The target is a metal-dependent transcriptional regulator from Neglectibacter, and the sequence used may represent one domain of it. The site is a largely helical surface with a few loop residues, where acidic and basic side chains are interspersed with methionines and leucines. The binder is an antibody Fv of 236 residues.

Target sequence: MDLLQAGGGNLDKEGFYTLKGYTMMEHGLITSSMEDYLEMICRMSEQSKVVRISSLAQALHVKPPSASKMAGNLRAQELIEFPRYGYITLTPMGKKLGEYLVQRHETIGRLLCLINGTQDELEEVEKIEHFLSPRTVLNIRKFLEQQEKK

Starting design: VH: EVQLVQSGAEVKKPGESLKISCKGSGYTSEVLVVGWVRQMPGKGLEWMGDIYITYNLITYSEKFKVQVTISADKSISTAYLQWSSLKASDTAMYYCARIIRPLDSPSILPMAYWGQGTLVTVSS VL: DIVMTQTPLSLSVTPGQPASISCRSSQSLVDSYGDSALHWYLQKPGQSPQLLIYKASDRASGVPDRFSGSGSGTDFTLKISRVEAEDVGVYYCSQTLQPPITFGQGTKVEIK

A model of the two together, with the target as the first chain:
């Protein structure tokens, strides 16, 4: 009989902090470039019901063929749907991962702005965000929440 | 303290151009999102659009996308709303608002801080 | 577009008495984390709107505890346990679940 329901992906089914999401990032199934694209798709989906390849390429400052190739990679990982009309939608997994990536970026950015006393740390956040574990990101968030209570 | 300071009131004639500003300051997250909200005299609030200043991502309400241009200058943390040709029906109060994502809520995007408003009066 | 409907549109309250404002959305505002993307703003006479409640029930910084929000899904309520003179103004609900961002029509609260 198939016992797959007891696998590691069942530790927490409600958020990105499940083993499944973390495992995909750890095993290189999701590259740093794929993370950047997925994060931007998630941000664009907050503002518009339709995300087009041309708009994504413009937002990321890349050429349309490069954006199309990366969208294909994201589709292959079942993180987006990309029908023949050429617009992008997030799958449920893609939405959960994308929301985590947005939250990761903004959490790290608030930490760096706090400790450096600045209003813009985009460049440094983009350099380091791909290397922080979800556990570390969560603990940074908790630290920041404590600082705001003081 | 987070502050949004808008440019002063404007009295204009139909057909004239106008660009109003919203400058943010104070401790904030490095991701800057500013929304524009119109309030016609005696009426409620209408979302016009917003801009991720950080990424220069601009979204317009369908109602407003051909009427106004939203832009920003990241180096001075300033968002802009502009008209190429004002109409009398553009007479209203215009607010900017800072959208801040709570740390524990990735889909929650409240307009947490508001500018003081810019009254635009368009009459012959 | 998600339509936000407020009731009542106008409310006259004796100082010290409770007030209750209803907001209904045309579709569920629950996000993937189980939070409601519903917010309340107060616009006092001659002033900008200010955030009172976010996530249906969380008070913004500095907001007195006589203000409380409740509800989930499509039906939401803002309560003021004891209305004070400084509470007069127009109250708006708003959703940020999906674009475009939309507001209710507003509820004007006055003191009798």
């Amino acid at each position: 009989m198939d016992l797959l329901q007891a696998g590691g992906g069942n530790l927490d089914k409600e958020g990105f902090y499940t083993l499944k999401g973390y495992t995909m990032m750890e095993h290189g199934l999701i590259t740093s470039s794929m993370e950047d694209y997925l994060e931007m798709i998630c941000r664009m989906s907050e503002q518009s019901k339709v995300v087009r390849i041309s708009s994504l390429a413009q937002a990321l400052h890349v050429k349309p063929p490069s954006a199309s190739k990366m969208a294909g990679n994201l589709r292959a990982q079942e993180l987006i749907e990309f029908p023949r009309y050429g617009y992008i939608t997030l799958t449920p997994m893609g939405k959960k991962l994308g929301e985590y990536l947005v939250q990761r970026h903004e959490t790290i950015g608030r930490l760096l702005c706090l400790i450096n006393g600045t209003q813009d740390e985009l460049e440094e956040v983009e350099k380091i965000e791909h290397f922080l574990s979800p556990r570390t990101v969560l603990n940074i968030r908790k630290f920041l929440e404590q600082q705001e209570k003081k | 303290e987070v502050q949004l300071v808008q440019s002063g009131a404007e009295v204009k004639k139909p057909g004239e151009s106008l660009k109003i500003s919203c400058k943010g300051s104070g401790y904030t997250s490095e991701v800057l999102v500013v929304g524009w909200v119109r309030q016609m005299p005696g009426k409620g609030l209408e979302w016009m659009g917003d801009i991720y200043i950080t990424y220069n991502l601009i979204t317009y309400s369908e109602k407003f996308k051909v009427q106004v241009t939203i832009s920003a200058d990241k180096s001075i943390s300033t968002a802009y709303l502009q008209w190429s040709s004002l109409k009398a029906s553009d007479t209203a109060m215009y607010y900017c608002a800072r959208i801040i994502r709570p740390l524990d809520s990735p889909s929650i995007l409240p307009m947490a801080y508001w500018g003081q408003g810019t009254l635009v009066t368009v009459s012959s | 577009d998600i339509v936000m409907t407020q009731t009542p549109l106008s409310l006259s309250v004796t100082p010290g008495q409770p007030a209750s404002i209803s907001c209904r959305s045309s579709q569920s505002l629950v996000d993937s984390y189980g939070d409601s993307a519903l917010h309340w703003y107060l616009q006092k006479p001659g002033q900008s709107p200010q955030l009172l409640i976010y996530k249906a029930s969380d008070r913004a910084s500095g907001v007195p505890d006589r203000f409380s929000g409740s509800g989930s899904g499509t039906d939401f309520t803002l309560k003021i346990s004891r209305v004070e003179a400084e509470d007069v103004g127009v109250y708006y609900c708003s959703q940020t679940l999906q674009p475009p961002i939309t507001f209710g029509q507003g509820t004007k609260v006055e003191i009798k």

Binding has not been measured, and all structures and outcomes described here come from a structure prediction model. Numbering is sequential along each chain and follows no antibody scheme. Binder residues carry the prefix VH or VL, and residues without a prefix belong to the target.

In the starting model, CDR-H2 lies against the helix bearing Met40, Arg43 and Gln47, and CDR-H1 lies near Gly109, Arg110 and Asp120. CDR-H3 runs along the stretch from Glu99 to Arg110 and also reaches Glu46 and Arg141. CDR-L1 meets Glu99, while CDR-L3 meets Gln47 and Ser48.

## Design 1: VH T28V and D50T

The predicted change in binding for VH T28V with D50T is an increase over the starting design. In CDR-H2, VH Thr50 keeps the hydrogen bond that aspartate makes to Gln47 and adds packing against that residue. Position 28 of CDR-H1 stays peripheral, grazing Cys113 as threonine and Arg110 as valine. Elsewhere, VH Thr59 gains contact with Ser48, VH Leu103 reaches Glu145 and VL Asp1 forms a salt bridge with Lys49, while the backbone hydrogen bond from VH Gly26 to Gln119 is lost.

Threonine plausibly suits the neutral Gln47 because it offers a hydroxyl and a methyl group without bringing a charge into the interface, although neither substitution is tested alone. Both are carried forward, and this design becomes the current lead.

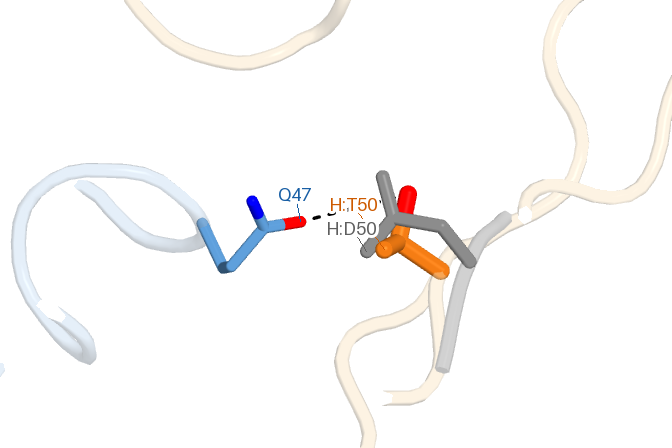
VH D50T beside target Gln47, with the old side chain in gray, the new one in orange and the target in blue. Dashes in these pictures mark polar contacts in a single prediction; the discussion ignores those that don't recur across predictions.

## Design 2: VH E30Y, T59H and L103R with VL Y33K

The predicted grip of the variant with VH E30Y, T59H and L103R and VL Y33K loosens greatly. It cannot be placed reliably on the target, so only the former contacts can be read. In the current lead, VH Glu30 hydrogen-bonds to His105, VH Thr59 rests against Gln47 and Ser48, and VL Tyr33 lies against Glu99. VH Leu103 sits among Arg110, Arg141, Leu144 and Glu145, where an arginine might be repelled by the basic side chains. Any of the substitutions could contribute, and none is kept.

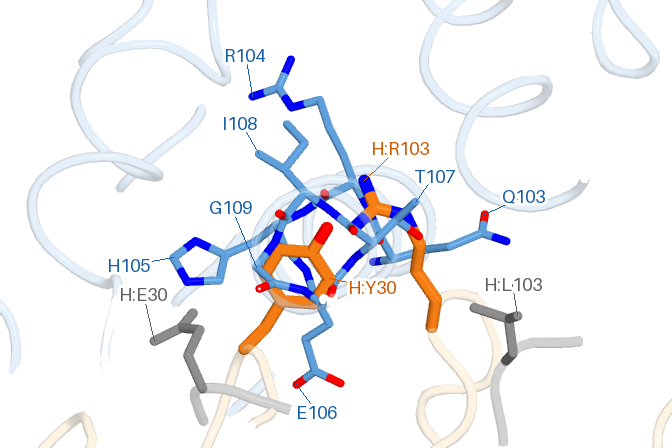
VH E30Y and L103R, laid onto the earlier design's pose, with target residues Gln103 through Arg110.

## Design 3: VH S107A

For the VH S107A variant, modelled binding is about on par with that of the current lead. Serine and alanine at this CDR-H3 position both make only marginal contact with Glu99, which suggests that the hydroxyl contributes little. VH Glu30 gains a hydrogen bond to the Leu122 backbone without evident benefit. The current lead is retained.

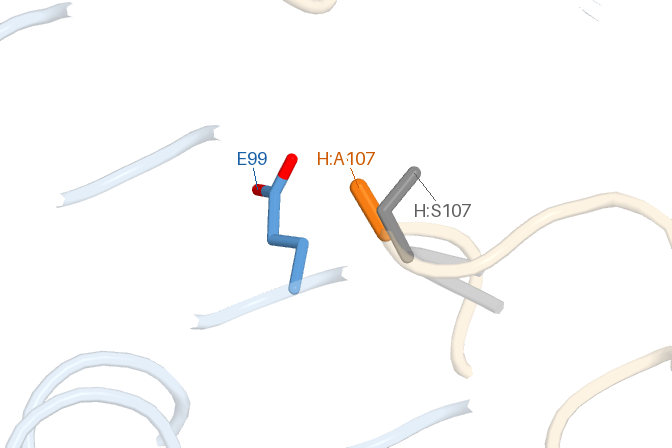
VH S107A beside target Glu99.

## Design 4: VL P99T

The affinity predicted for VL P99T trails that of the current lead by a wide margin. VL Pro99, in CDR-L3, fits against Glu46, Gln47 and Ser48, where a target helix gives way to a loop. Threonine hydrogen-bonds to the Gln47 backbone but packs against Gln47 alone. The hydrogen bond from VH Thr50 to Gln47, the contact of VH Thr59 with Ser48 and the salt bridge from VL Asp1 to Lys49 all disappear.

The rigid proline ring probably holds a loop shape that lets both chains meet this helix end, and the new hydrogen bond does not appear to compensate. Proline is kept.

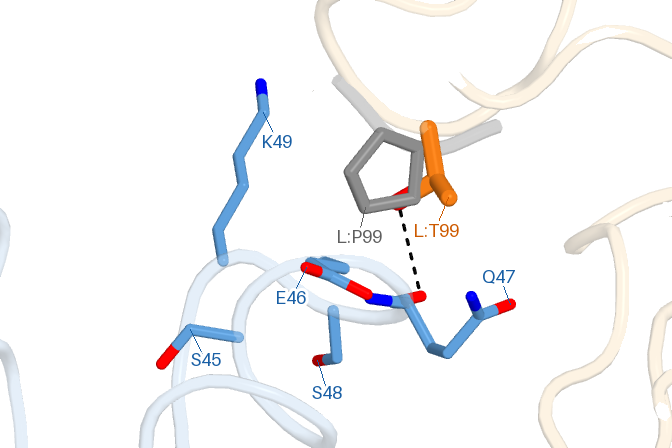
VL P99T with target residues Ser45 through Lys49.

## Design 5: VH E30T and L57K

The binder with VH E30T and L57K is expected to bind far less avidly than the current lead. No dependable arrangement of the complex emerges. Before substitution, VH Glu30 hydrogen-bonds to His105 and contacts Gly109, near the like-charged Asp120, and VH Leu57 of CDR-H2 lies against Met44. Threonine may be too short to reach His105, and lysine would put a charge beside a nonpolar methionine. These effects cannot be separated, and the pair is dropped.

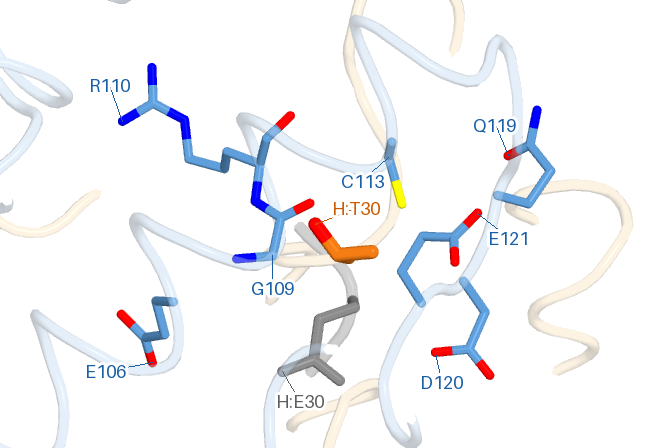
VH E30T with nearby target residues, including Gly109, Cys113 and Asp120.

## Design 6: VL P99D

VL P99D is predicted to make the Fv bind the target much worse. The proline's contacts with Glu46, Gln47 and Ser48 cannot be compared with new ones, because the modelled complex is too uncertain. Aspartate removes the ring and would bring negative charge near Glu46. Since neutral threonine is also costly, loss of the proline's shape is the likelier common cause, with repulsion a possible addition. The current lead stands.

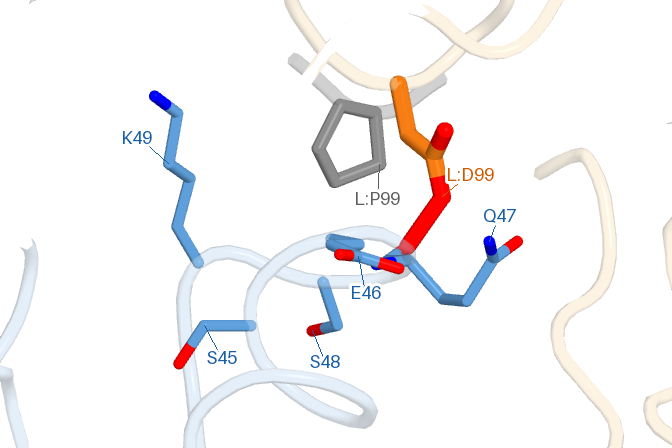
VL P99D with target residues Ser45 through Lys49.

## Design 7: VH Y55V, P102W and L103W with VL P99Y

The computed change in binding for VH Y55V, P102W and L103W with VL P99Y is a large decrease. The variant has no trustworthy placement. In the current lead, VH Tyr55 of CDR-H2 spans Met40, Arg43 and Leu122 and hydrogen-bonds to His105, whereas valine has neither that reach nor a hydroxyl. In CDR-H3, VH Pro102 skims Arg110 and VH Leu103 is already packed, so adjacent tryptophans may crowd the surface. The design also removes VL Pro99, which may be enough to account for the result. Nothing is carried forward.

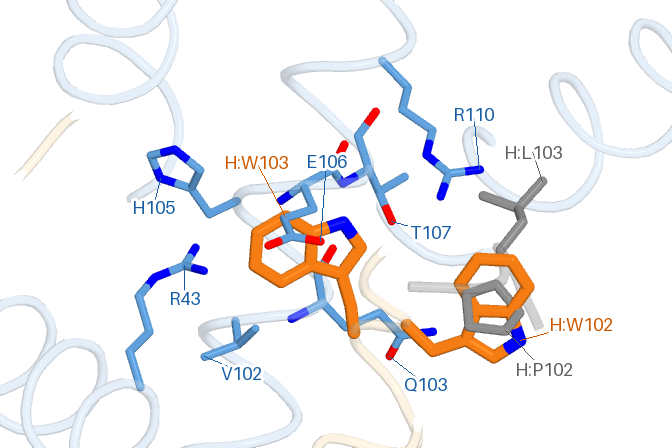
VH L103W and P102W, laid onto the earlier design's pose, with target residues including Gln103, Glu106 and Arg110.

## Design 8: VL Q98L and P99L

With VL Q98L and P99L, the modelled grip on the target loosens sharply. The position of the Fv is left unresolved. VL Gln98 has no consistent target contact in the current lead, so suspicion falls on the loss of VL Pro99 from Glu46, Gln47 and Ser48, though an indirect effect of Q98L remains possible. A nonpolar side chain alone does not seem to replace proline. Neither substitution is adopted.

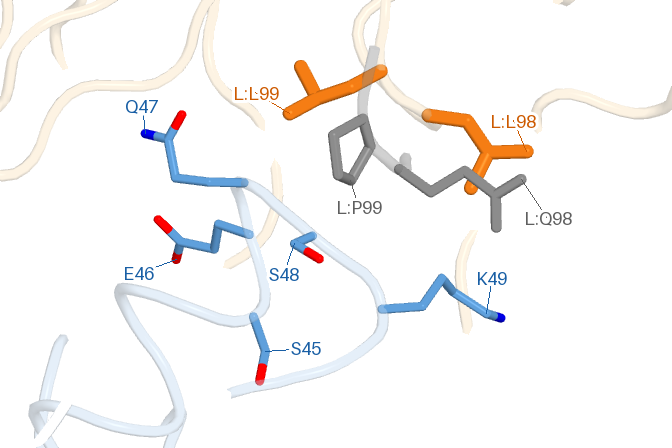
VL P99L and Q98L with target residues Ser45 through Lys49.

## Design 9: VH S29D

The variant assessed here is VH S29D, and its predicted binding is stronger than that of the current lead. VH Ser29 of CDR-H1 only brushes Glu106, Arg110 and Gln119, whereas aspartate settles against Arg110. A carboxylate near an arginine is plausibly favorable, although no salt bridge is seen. VH Glu30 also gains a hydrogen bond to the Leu122 backbone, and VH Leu103 loses contact with Glu145. This design becomes the current lead.

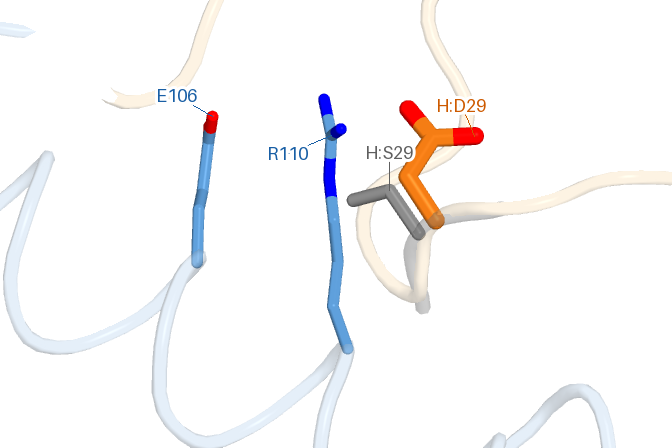
VH S29D with target Glu106 and Arg110.

## Design 10: VH V28T, E30S and S107A with VL Y33W

The predicted affinity conferred by VH V28T, E30S and S107A with VL Y33W exceeds that of the current lead. In CDR-L1, VL Trp33 preserves the tyrosine's packing and hydrogen bond with Glu99, and its larger ring extends to Phe16 and Lys96. VH Ser30 retains contact with Gly109 but gives up the glutamate's packing against Cys113, Glu121 and Leu122 and its hydrogen bonds to His105 and the Leu122 backbone. It also removes a negative charge from beside Asp120.

VH Ala107 forfeits a hydrogen bond to Glu99 that serine makes in the Design 9 model. V28T restores the starting residue, which like valine only grazes Arg110. Elsewhere, VH Pro106 gains contact with Gln103 and VH Tyr27 loses contact with Gln119.

Broader aromatic packing and relief of repulsion are both reasonable explanations. Only S107A has been tested alone, with little effect in an earlier background, so the credit cannot be assigned. All four substitutions pass into the current lead.

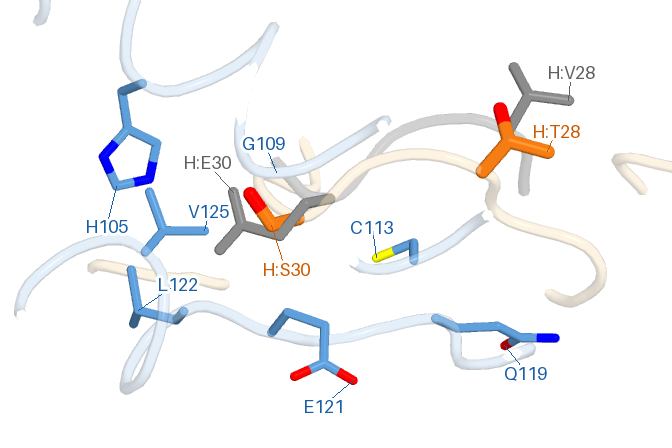
VH E30S and V28T with target residues including His105, Gly109, Cys113 and Leu122.

## Design 11: VH Y52H

The binder with VH Y52H is expected to bind less avidly than the current lead. VH Tyr52 of CDR-H2 lies against Arg43 and Gln47 and hydrogen-bonds to Glu46 and the Arg43 backbone. Histidine makes only glancing contact with Arg43 and Gln47. VH Leu57 also loses Arg43, while VH Ser30 gains contact with Asp120. The smaller ring apparently cannot fill the same space or reach the same polar partners, and tyrosine is kept.

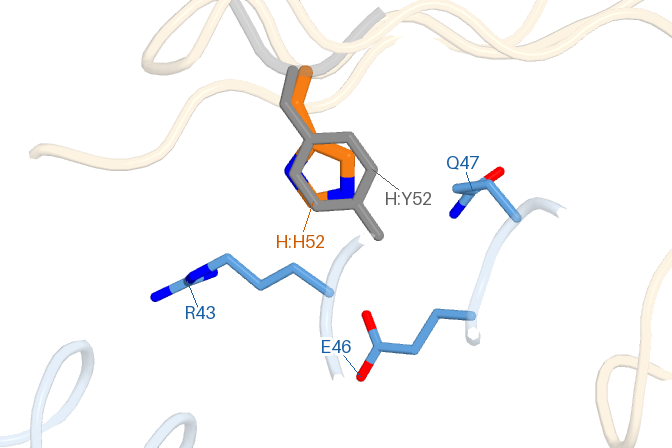
VH Y52H with target Arg43, Glu46 and Gln47.

## Design 12: VH P106L with VL S32V

Together, VH P106L and VL S32V are predicted to make the Fv bind far worse. VH Pro106 of CDR-H3 contacts Glu99 and Gln103, and leucine keeps only Gln103. In CDR-L1, VL Val32 packs against Lys95 and Lys96, which serine merely skirts, and VH Asp29 comes back into contact with Arg110. However, VH Tyr55 loses Leu122, VH Arg101 loses Val102 and VH Asp104 loses Arg141.

These scattered losses would fit a change in the shape of CDR-H3 once the proline is gone, although a role for the valine is not excluded. The current lead is unchanged.

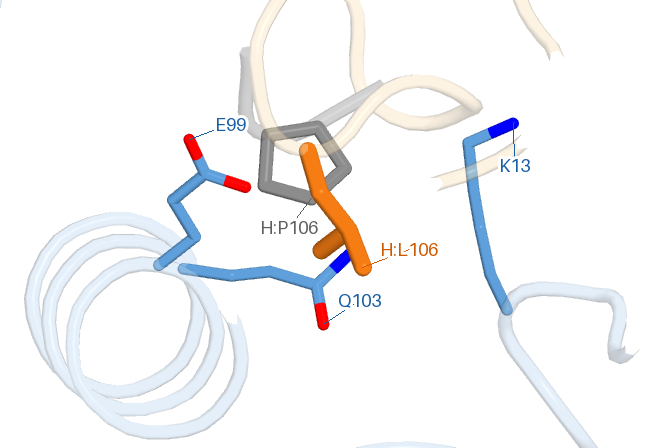
VH P106L with target Lys13, Glu99 and Gln103.

## Design 13: VH Y52L and Y55D with VL D35S and I101L

For VH Y52L and Y55D with VL D35S and I101L, the computed change in binding is a steep decrease. The model does not settle on a reliable complex. The substitutions remove both CDR-H2 tyrosines, which pack around Arg43 and hydrogen-bond to Glu46 and His105, and would place a carboxylate near Met40 and Leu122. They also remove VL Asp35 of CDR-L1, the salt-bridge partner of Lys13. VL Ile101 of CDR-L3 has only slight contact with Gln47. Loss of the aromatic rings is a plausible cause but is not isolated, and the design is set aside.

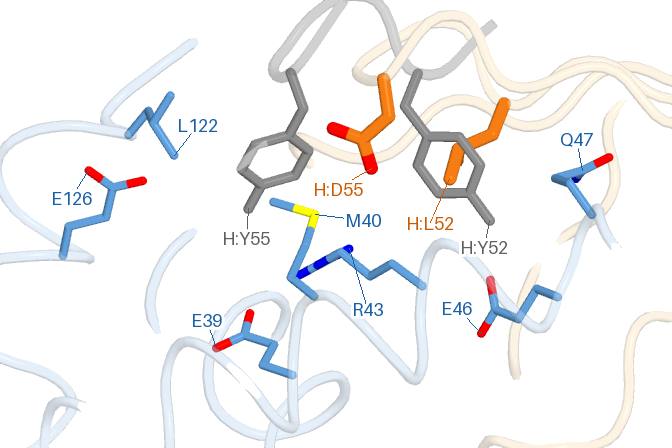
VH Y55D and Y52L with target residues including Met40, Arg43, Glu46 and Leu122.

## Design 14: VH T59Y

The predicted grip of the VH T59Y variant neither tightens nor loosens appreciably. Tyrosine at this CDR-H2 position keeps the contacts with Gln47 and Ser48 and adds Met44. In exchange, VH Tyr55 loses Leu122 and its hydrogen bond to His105, and VH Leu57 loses Arg43. VH Ser30 now hydrogen-bonds to His105, VH Leu103 meets Glu106, and VH Asp29 approaches the like charge of Glu106. Gains and losses appear to cancel, and threonine is retained.

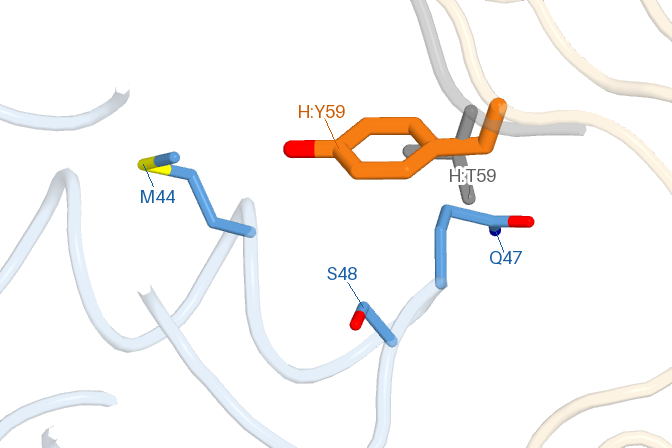
VH T59Y with target Met44, Gln47 and Ser48.

## Design 15: VH R101F

For the VH R101F variant, modelled binding is far weaker than that of the current lead. VH Arg101 of CDR-H3 forms salt bridges with Glu46 and Glu106 and packs against Val102 and Glu106, linking separate helical stretches of the site. The phenylalanine variant cannot be positioned with confidence. A neutral ring cannot pair with these carboxylates, whose attraction to the arginine probably outweighs repulsion from nearby Arg43. Arginine is kept.

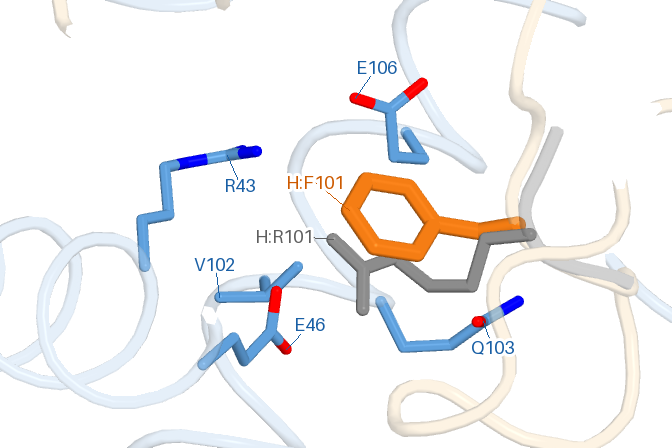
VH R101F with target Arg43, Glu46, Val102, Gln103 and Glu106.

## Final design

Design 10 is the best overall and is predicted to bind far better than the starting design. It differs from the start by VH S29D, E30S, D50T and S107A and VL Y33W.

Final sequence: VH: EVQLVQSGAEVKKPGESLKISCKGSGYTDSVLVVGWVRQMPGKGLEWMGTIYITYNLITYSEKFKVQVTISADKSISTAYLQWSSLKASDTAMYYCARIIRPLDSPAILPMAYWGQGTLVTVSS VL: DIVMTQTPLSLSVTPGQPASISCRSSQSLVDSWGDSALHWYLQKPGQSPQLLIYKASDRASGVPDRFSGSGSGTDFTLKISRVEAEDVGVYYCSQTLQPPITFGQGTKVEIK

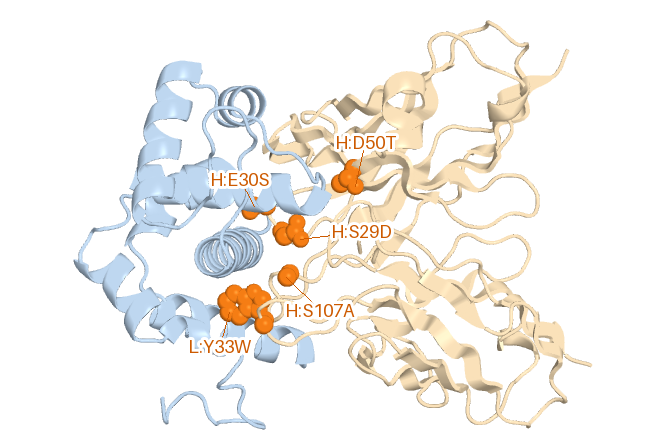
The whole final complex, with the target in pale blue, the binder in pale orange and the side chains that differ from the start as orange spheres.

## What the target wants from a binder

The predictions favor a binder that encloses the target from Arg43 to Lys49 while also covering Glu99 to Arg110. Single substitutions give the clearest support for a long cationic side chain at VH 101 between Glu46 and Glu106, a tyrosine at VH 52 that both packs and hydrogen-bonds, and a proline at VL 99 against the helix end. Aspartate is favored over serine at VH 29, although its contact with Arg110 is not steady in the final model.

Less directly, combined substitutions support tyrosine at VH 55, proline at VH 106, leucine at VH 57 and 103, threonine at VH 50, serine at VH 30 and tryptophan at VL 33. VH 107 accepts serine or alanine, and VH 59 accepts threonine or tyrosine, with little predicted difference.

The predictions disfavor replacing the interface prolines, shrinking the CDR-H2 tyrosines and exchanging VH Arg101 for a neutral ring. More tentatively, they argue against charges facing Met40, Met44 or Leu122. An added local contact appears to be worth little when neighboring loops lose theirs.